Shaping an antibody Fv against an acidic face of an mRNA interferase

The site on this Bacillota mRNA interferase posed a problem of charge. A helix studded with aspartates and glutamates lay beside a stretch of mixed polar and hydrophobic residues, and covering carboxylates is costly unless something replaces the water around them. Every structure and verdict here was computed, and no affinity was measured.

Target: MVNKWEIYFCNLNPTQGSEQQGKRPVLVISNDAVNHVLPVSTVLPLSSVKAGHKVYPTEVFLSSKTSGLPKDSVAMCQQIRTLSHDRFENLVSTLQDVDLQDEIKEALRQYLEL

Starting Fv: VH: QVQLQESGPGLVKPSETLSLTCTVSGFIMDDSRLHWVRQAPGKGLEWLGVIIYGEEPHYNTPFTSRLTISVDTSKNQFSLKLSSVTAADTAVYYCARLGRYGTSHWGQGTLVTVSS VL: EIVLTQSPDFQSVTPKEKVTITCRASQSIDGFLHWYQQKPDQSPKLLIKHASRLQSGIPSRFSGSGSGTDFTLTINSLEAEDAATYYCQQSYSYPVTFGQGTKLEIK

This is the structural model for those sequences.
């Protein structure tokens, strides 16, 4: 069962153009009432970054310690995507830091002009 | 629960180095922008600098030659050193976790007096 | 450096009245402006983040608005406990800057 703020590996293919592709970690941002009823959930893909990476306003940095992933990453609001639960593979972790949750929400609000 | 607490000497002699430590809990420092801010008695808030894990610190321009901010993630601490202090450096010093979109947690502040 | 100019510097106000404090940025900072309350001998307390988002636990009589260069903090129906100094802060670019502060007193 997929829950908000969980990090999963998902197969994002097929994709086109500049869409994020491949097997990637994703952060679930849809609410649990929807996650538990619909066969889909909405996610932000995570992309690994190296020291010195410039974090854009549409991105939120998550350290490897927080994400449970091998590398530091950014959650990408500009790559927001709704995925079938069939694409969800292993659960990695749950983002528990309320400040980071709030920063992600505000980054989405900025990106979507809500 | 997110907590930040400043510690260090409350009295520093002129020309010496002011040294403070902020001990944190309830969050991972590696995801954080960690700031030092001070407030001289009766005055407004003055930003000193920020450290972001894996990046060089950013310092406010007047302090670039005197200020060092460092982090020790194994101890859950980050530190401030301000060299060559004068009476003008007498202030309450705050450490804070401040996010780009405004999330905010502050320490209680510690008064440092620069006096002979 | 982005200068934040608050207005007024000081205001003496009657309880239950509406109070408006403004913050003007020297260049556009989009919505990256935040409001703090500070009482004597206390650390700053976040009220409003990202121009208009009320912080959890802050009374709904506080609200924020604006974008670009002009921002407003509003207190609808002032209470005695709202006597404090208020600061705006921008996170658009380094160096981080604060407004000079607005002191509210209760008549």

The prefixes H: and L: mark the heavy and light chains, unprefixed residues belong to the target, and numbering is sequential along each chain. Each mutant was made from, and compared with, the best design so far, called the reference.

1. H:His105Pro was predicted to bind far more weakly than the reference, here the starting Fv. The histidine had hydrogen-bonded to Asp99. Proline cannot do that and also restricts the backbone, but the mutant could not be placed reliably on the target, so the cause remained open.

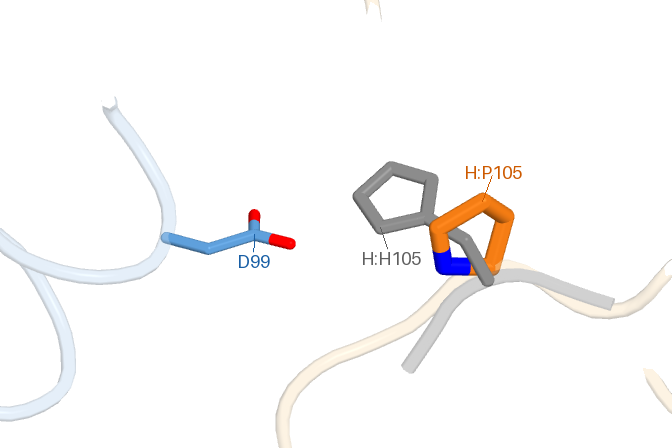
H:His105Pro laid onto the earlier pose near Asp99, with the old side chain gray, the new one orange and the target blue. Each close-up shows one of several predicted models, with close polar atoms joined by dashes; the text counts only contacts that most of the models share.

2. The Fv was altered by H:Arg97Tyr and L:Arg53Gly, and its modelled grip loosened greatly. H:Arg97 had formed salt bridges with Asp97 and Asp99, and L:Arg53 with Glu106. No trustworthy pose emerged. Lost charge pairing was a plausible cause, though neither substitution could be blamed alone.

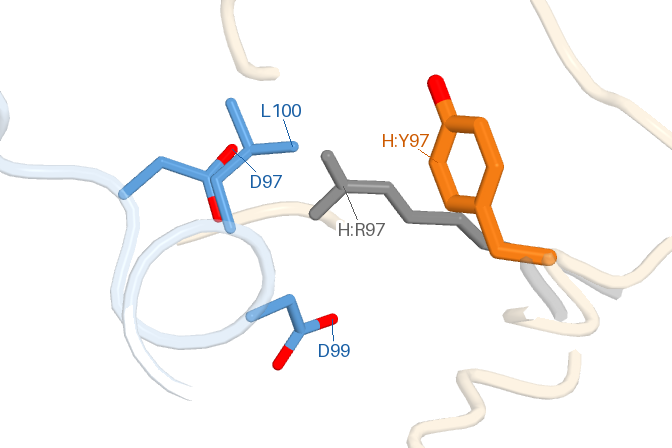
H:Arg97Tyr laid onto the earlier pose, with Asp97, Asp99 and Leu100.

3. The calculation placed H:Thr103Leu far below the reference. The threonine had rested against Asp99 and Glu103, hydrogen-bonding to the latter through both hydroxyl and backbone. The mutant's pose was uncertain, but a larger, purely hydrophobic group probably fitted poorly between these carboxylates.

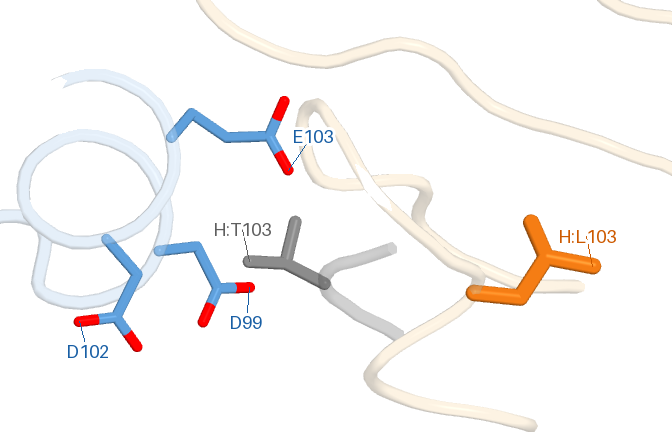
H:Thr103Leu laid onto the earlier pose, with Asp99, Asp102 and Glu103.

4. Against the reference, H:Asp31Lys was far weaker in predicted binding. This CDR-H1 aspartate had hydrogen-bonded to Thr66 and to the side chain and backbone of Ser63, while touching Leu100. Lysine is long and cannot accept such bonds, which may explain why no convincing complex was found.

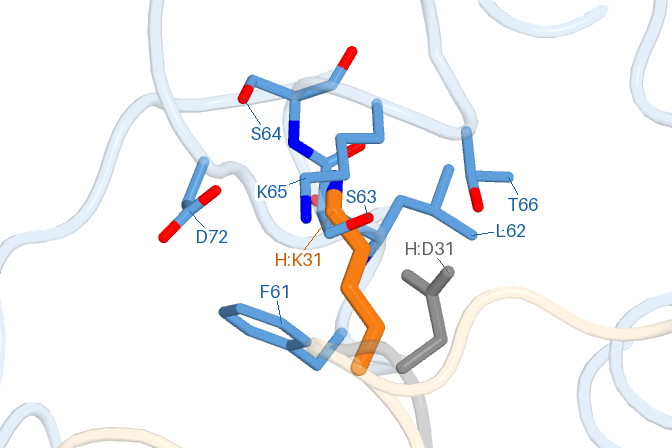
H:Asp31Lys laid onto the earlier pose, with Ser63, Lys65, Thr66 and their neighbours.

5. With H:Thr103Gly, the computed hold slackened. The position lost its contacts, and H:Tyr101 and H:Gly102 lost their backbone bonds to Glu103, although H:Arg100 gained a bond to the Glu59 backbone. The threonine seemed to organize the neighbouring CDR-H3 backbone around Glu103.

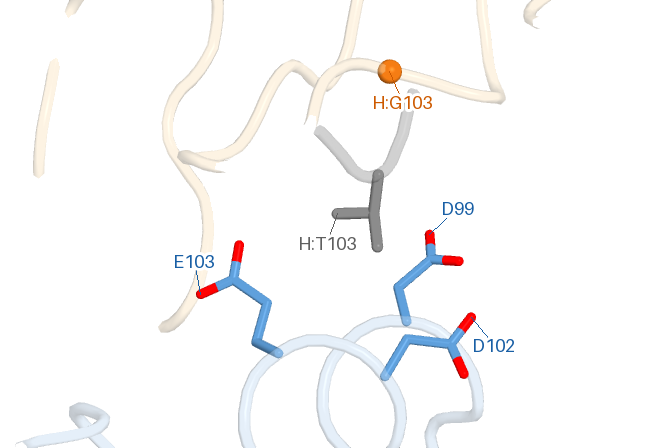
H:Thr103Gly beside Asp99, Asp102 and Glu103.

6. Modelling ranked H:Asp31Thr far beneath the reference. Threonine lay against Phe61, Leu62, Ser63 and Thr66 but made none of the aspartate's hydrogen bonds, and H:Arg100 and H:Tyr101 lost their backbone bonds to Glu103. Packing apparently could not stand in for the carboxylate.

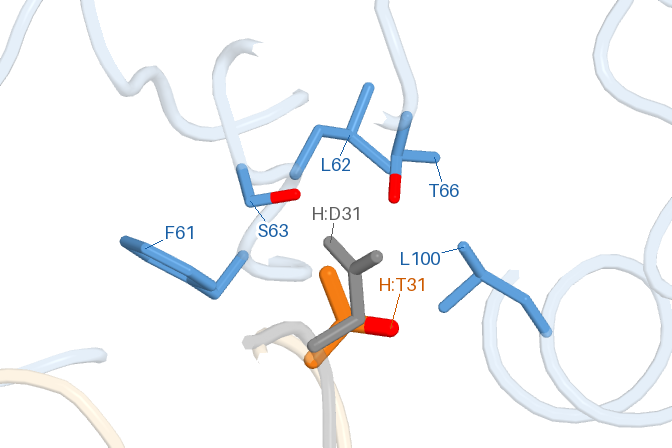
H:Asp31Thr with Phe61, Leu62, Ser63, Thr66 and Leu100.

7. H:Asp30Lys came out weaker than the reference in the prediction. A salt bridge with Lys65 gave way to simple contact with Ser63, and across the interface L:His50 let go of Glu106. Facing Lys65 with another positive charge was the likely trouble.

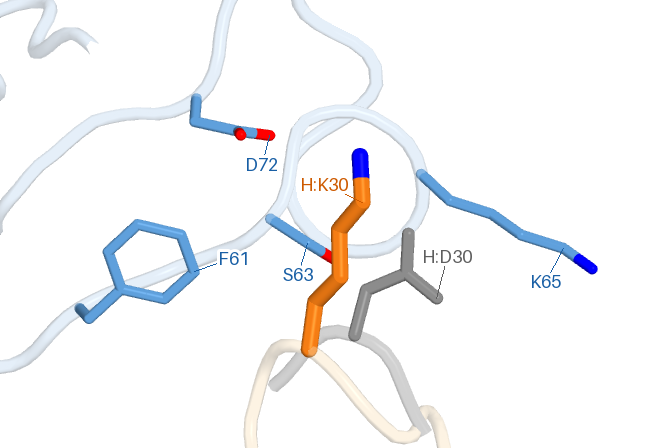
H:Asp30Lys with Phe61, Ser63, Lys65 and Asp72.

8. L:Gly31Lys changed CDR-L1 and tightened the modelled grip, making this mutant the reference. The glycine had made no consistent contact, and the lysine only grazed Gln110 and Leu114. However, L:Asp30 now hydrogen-bonded to Gln110 and L:Phe32 leaned on it, so the benefit may have come through the neighbours.

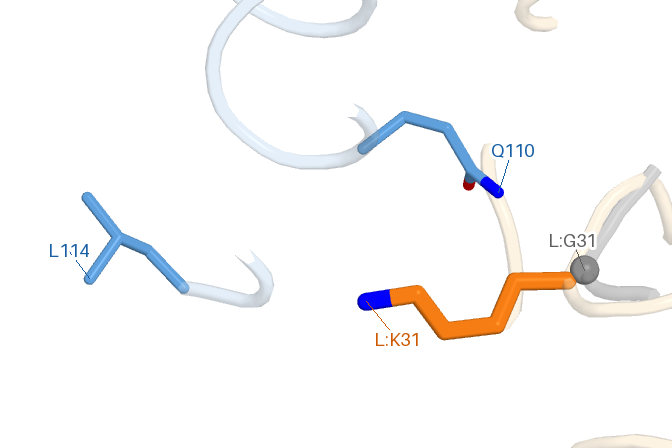
L:Gly31Lys near Gln110 and Leu114.

9. H:Arg100Trp was computed to stand level with the reference and was not kept. The arginine's hydrogen bonds to the Val55 and Tyr56 backbone were exchanged for packing against Val55, Tyr56 and Pro57, apparently an even trade. The bond from its own backbone to Glu103 survived.

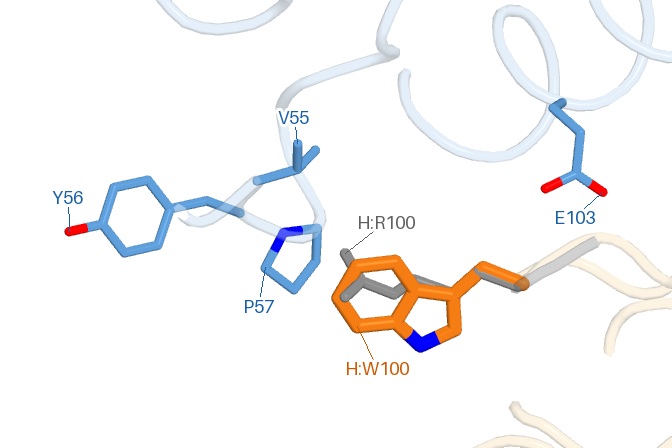
H:Arg100Trp with Val55, Tyr56, Pro57 and Glu103.

10. Relative to the reference, H:Asp31Met was expected to bind much more weakly. It gave no dependable pose. Like lysine and threonine, methionine lacks the carboxylate that had engaged Ser63 and Thr66, suggesting a shared cause.

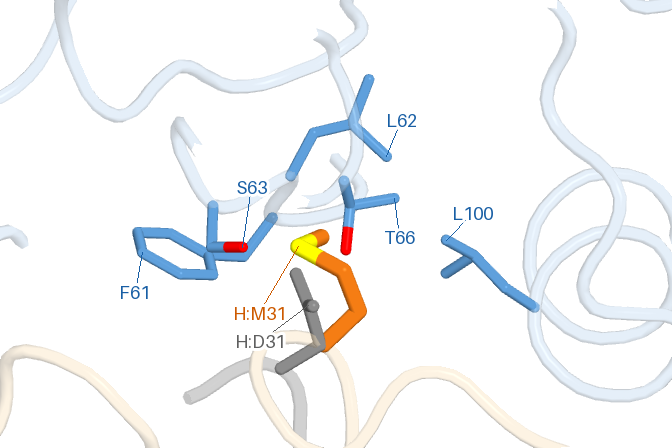
H:Asp31Met with Phe61, Leu62, Ser63, Thr66 and Leu100.

11. The Fv received H:Tyr101Ile and L:Arg53His, and its predicted hold loosened sharply. The tyrosine had lain along Glu103, Glu106, Ala107 and Gln110 and bonded to the Pro57 backbone, whereas isoleucine touched only Asp102 and Glu106. The histidine made no lasting contact in place of the salt bridge to Glu106. The pose shifted, and H:Arg33 paired with Glu103 as CDR-H3 backbone bonds to it were lost. The effects of the two substitutions could not be separated.

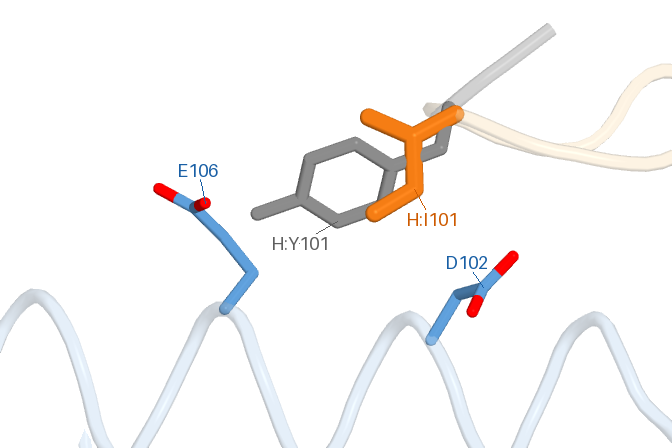
H:Tyr101Ile with Asp102 and Glu106, the old binder laid onto the new pose.

12. The calculation put H:Asp30Glu above the reference, and it was carried forward. Both acids touched Lys65 and formed a salt bridge with it, so the contacts did not explain the gain. The extra methylene may have allowed a more relaxed pairing.

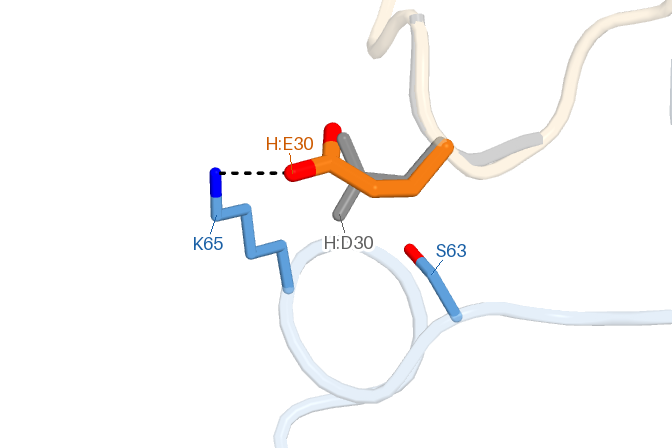
H:Asp30Glu beside Ser63 and Lys65.

13. H:Ile28Ser was weaker than the reference in modelled binding. Isoleucine had packed against Lys65, while serine merely brushed Ser63, Lys65 and Thr66. H:Glu30 also lost its salt bridge, suggesting that the isoleucine held the aliphatic stem of Lys65 in position.

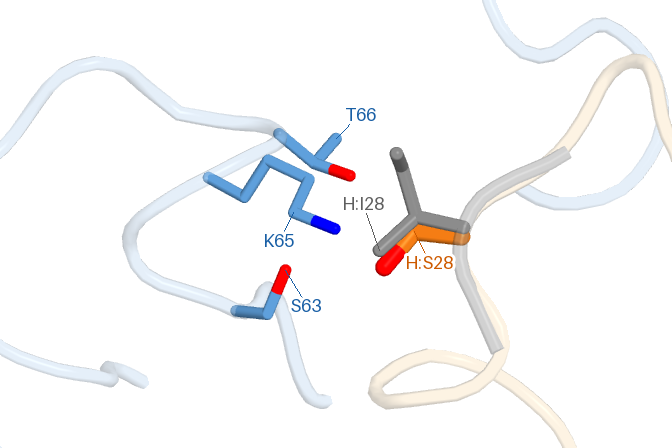
H:Ile28Ser with Ser63, Lys65 and Thr66.

14. L:His50Asn altered CDR-L2, and the computed grip loosened. Histidine had packed against and hydrogen-bonded to both Glu106 and Gln110. Asparagine kept only the bond to Glu106, and L:Asp30 lost its bond to Gln110. The ring was probably better able to span these successive helical turns.

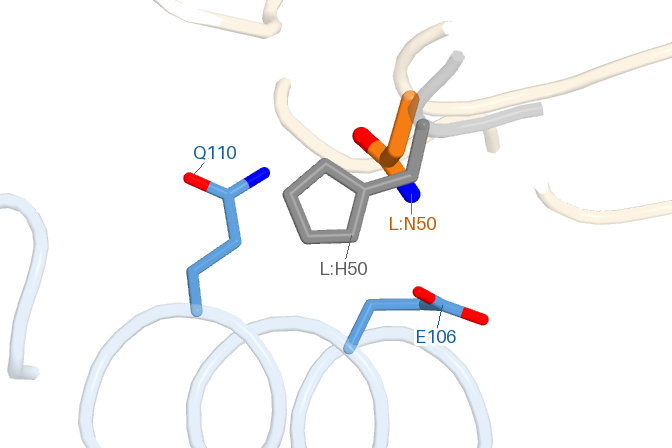
L:His50Asn beside Glu106 and Gln110.

15. Modelling ranked H:Gly54Val with H:Pro57Ile above the reference, and both were kept. The glycine had skimmed Ala51 and Gly52, but neither the proline nor the new CDR-H2 residues touched the target consistently. Their contacts left the gain unexplained, and neither substitution could be credited alone.

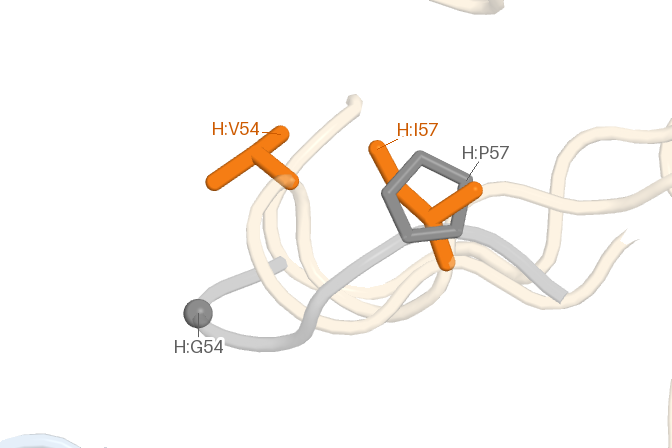
H:Gly54Val and H:Pro57Ile, the old binder laid onto the new pose, with no target residue near enough to draw.

16. L:Asp30Leu was about equivalent to the reference in predicted binding and was not retained. A hydrogen bond to Gln110 became a glancing contact. That bond therefore seemed dispensable, and was unlikely to explain the earlier gain from L:Gly31Lys by itself.

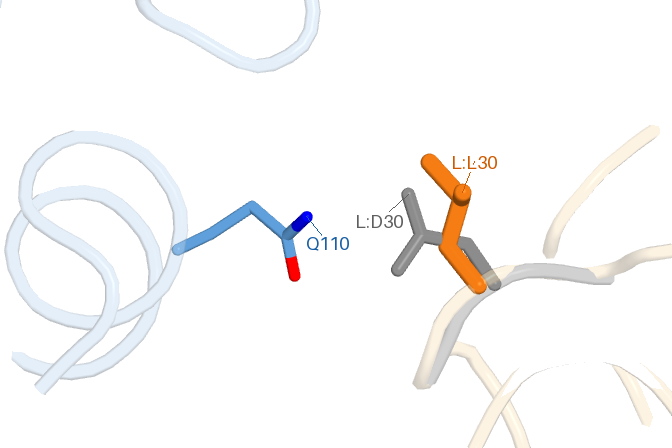
L:Asp30Leu near Gln110.

17. With H:Gly102Asn, the modelled hold became far looser. The glycine's backbone bond to Glu103 disappeared, asparagine found no stable partner, and H:Arg100 lost its bonds to Val55 and Tyr56. This turn probably needed glycine's small size or conformational freedom.

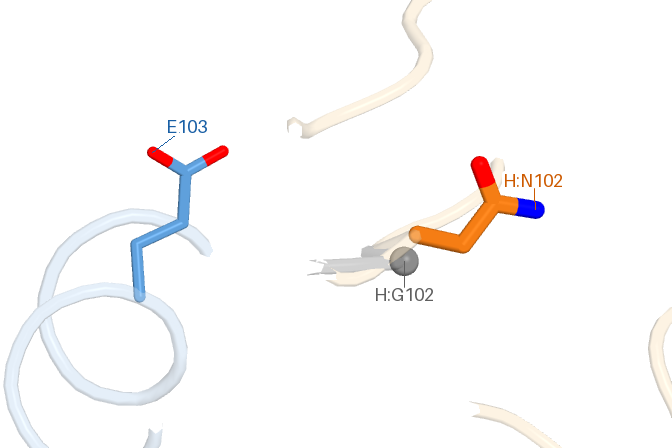
H:Gly102Asn beside Glu103.

The best design was mutant 15, carrying L:Gly31Lys, H:Asp30Glu, H:Gly54Val and H:Pro57Ile. It was predicted to bind far better than the starting Fv, with a confidently modelled interface in which H:Tyr53 also met Phe61 and H:Glu55 met Ala51.

Final Fv: VH: QVQLQESGPGLVKPSETLSLTCTVSGFIMEDSRLHWVRQAPGKGLEWLGVIIYVEEIHYNTPFTSRLTISVDTSKNQFSLKLSSVTAADTAVYYCARLGRYGTSHWGQGTLVTVSS VL: EIVLTQSPDFQSVTPKEKVTITCRASQSIDKFLHWYQQKPDQSPKLLIKHASRLQSGIPSRFSGSGSGTDFTLTINSLEAEDAATYYCQQSYSYPVTFGQGTKLEIK

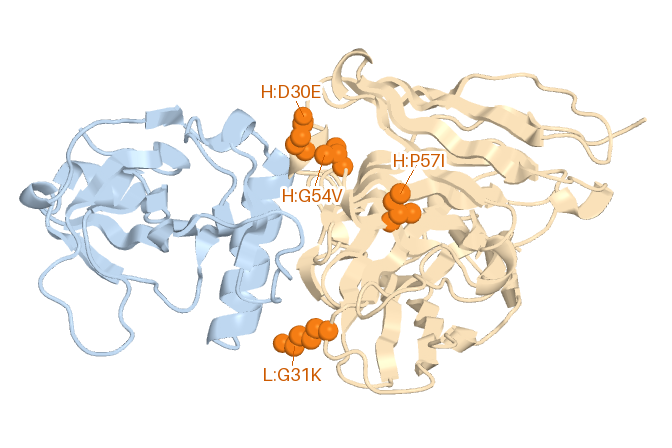
The final complex, with the target pale blue, the binder pale orange and the side chains that differ from the start as orange spheres.

Overall, the predictions favored a CDR-H3 that presented its backbone to Glu103, with glycine at H:102 and threonine at H:103. Along the same helix they favored L:His50 spanning Glu106 and Gln110, and H:His105 at Asp99, although the latter was compared only with proline. H:Tyr101 and the salt bridges from H:Arg97 and L:Arg53 also looked worth keeping, on the evidence of double mutants. In CDR-H1 they favored aspartate at H:31 for Ser63 and Thr66, and, around Lys65, a hydrophobic side chain at H:28 and an acid, preferably glutamate, at H:30.

The predicted gains came at the rim, including lysine at L:31 and the paired CDR-H2 substitutions, while H:100 tolerated tryptophan and L:30 leucine. The models argued against reversing the CDR-H1 charges, giving up partners of the target's carboxylates, or adding bulk at H:102 and H:103.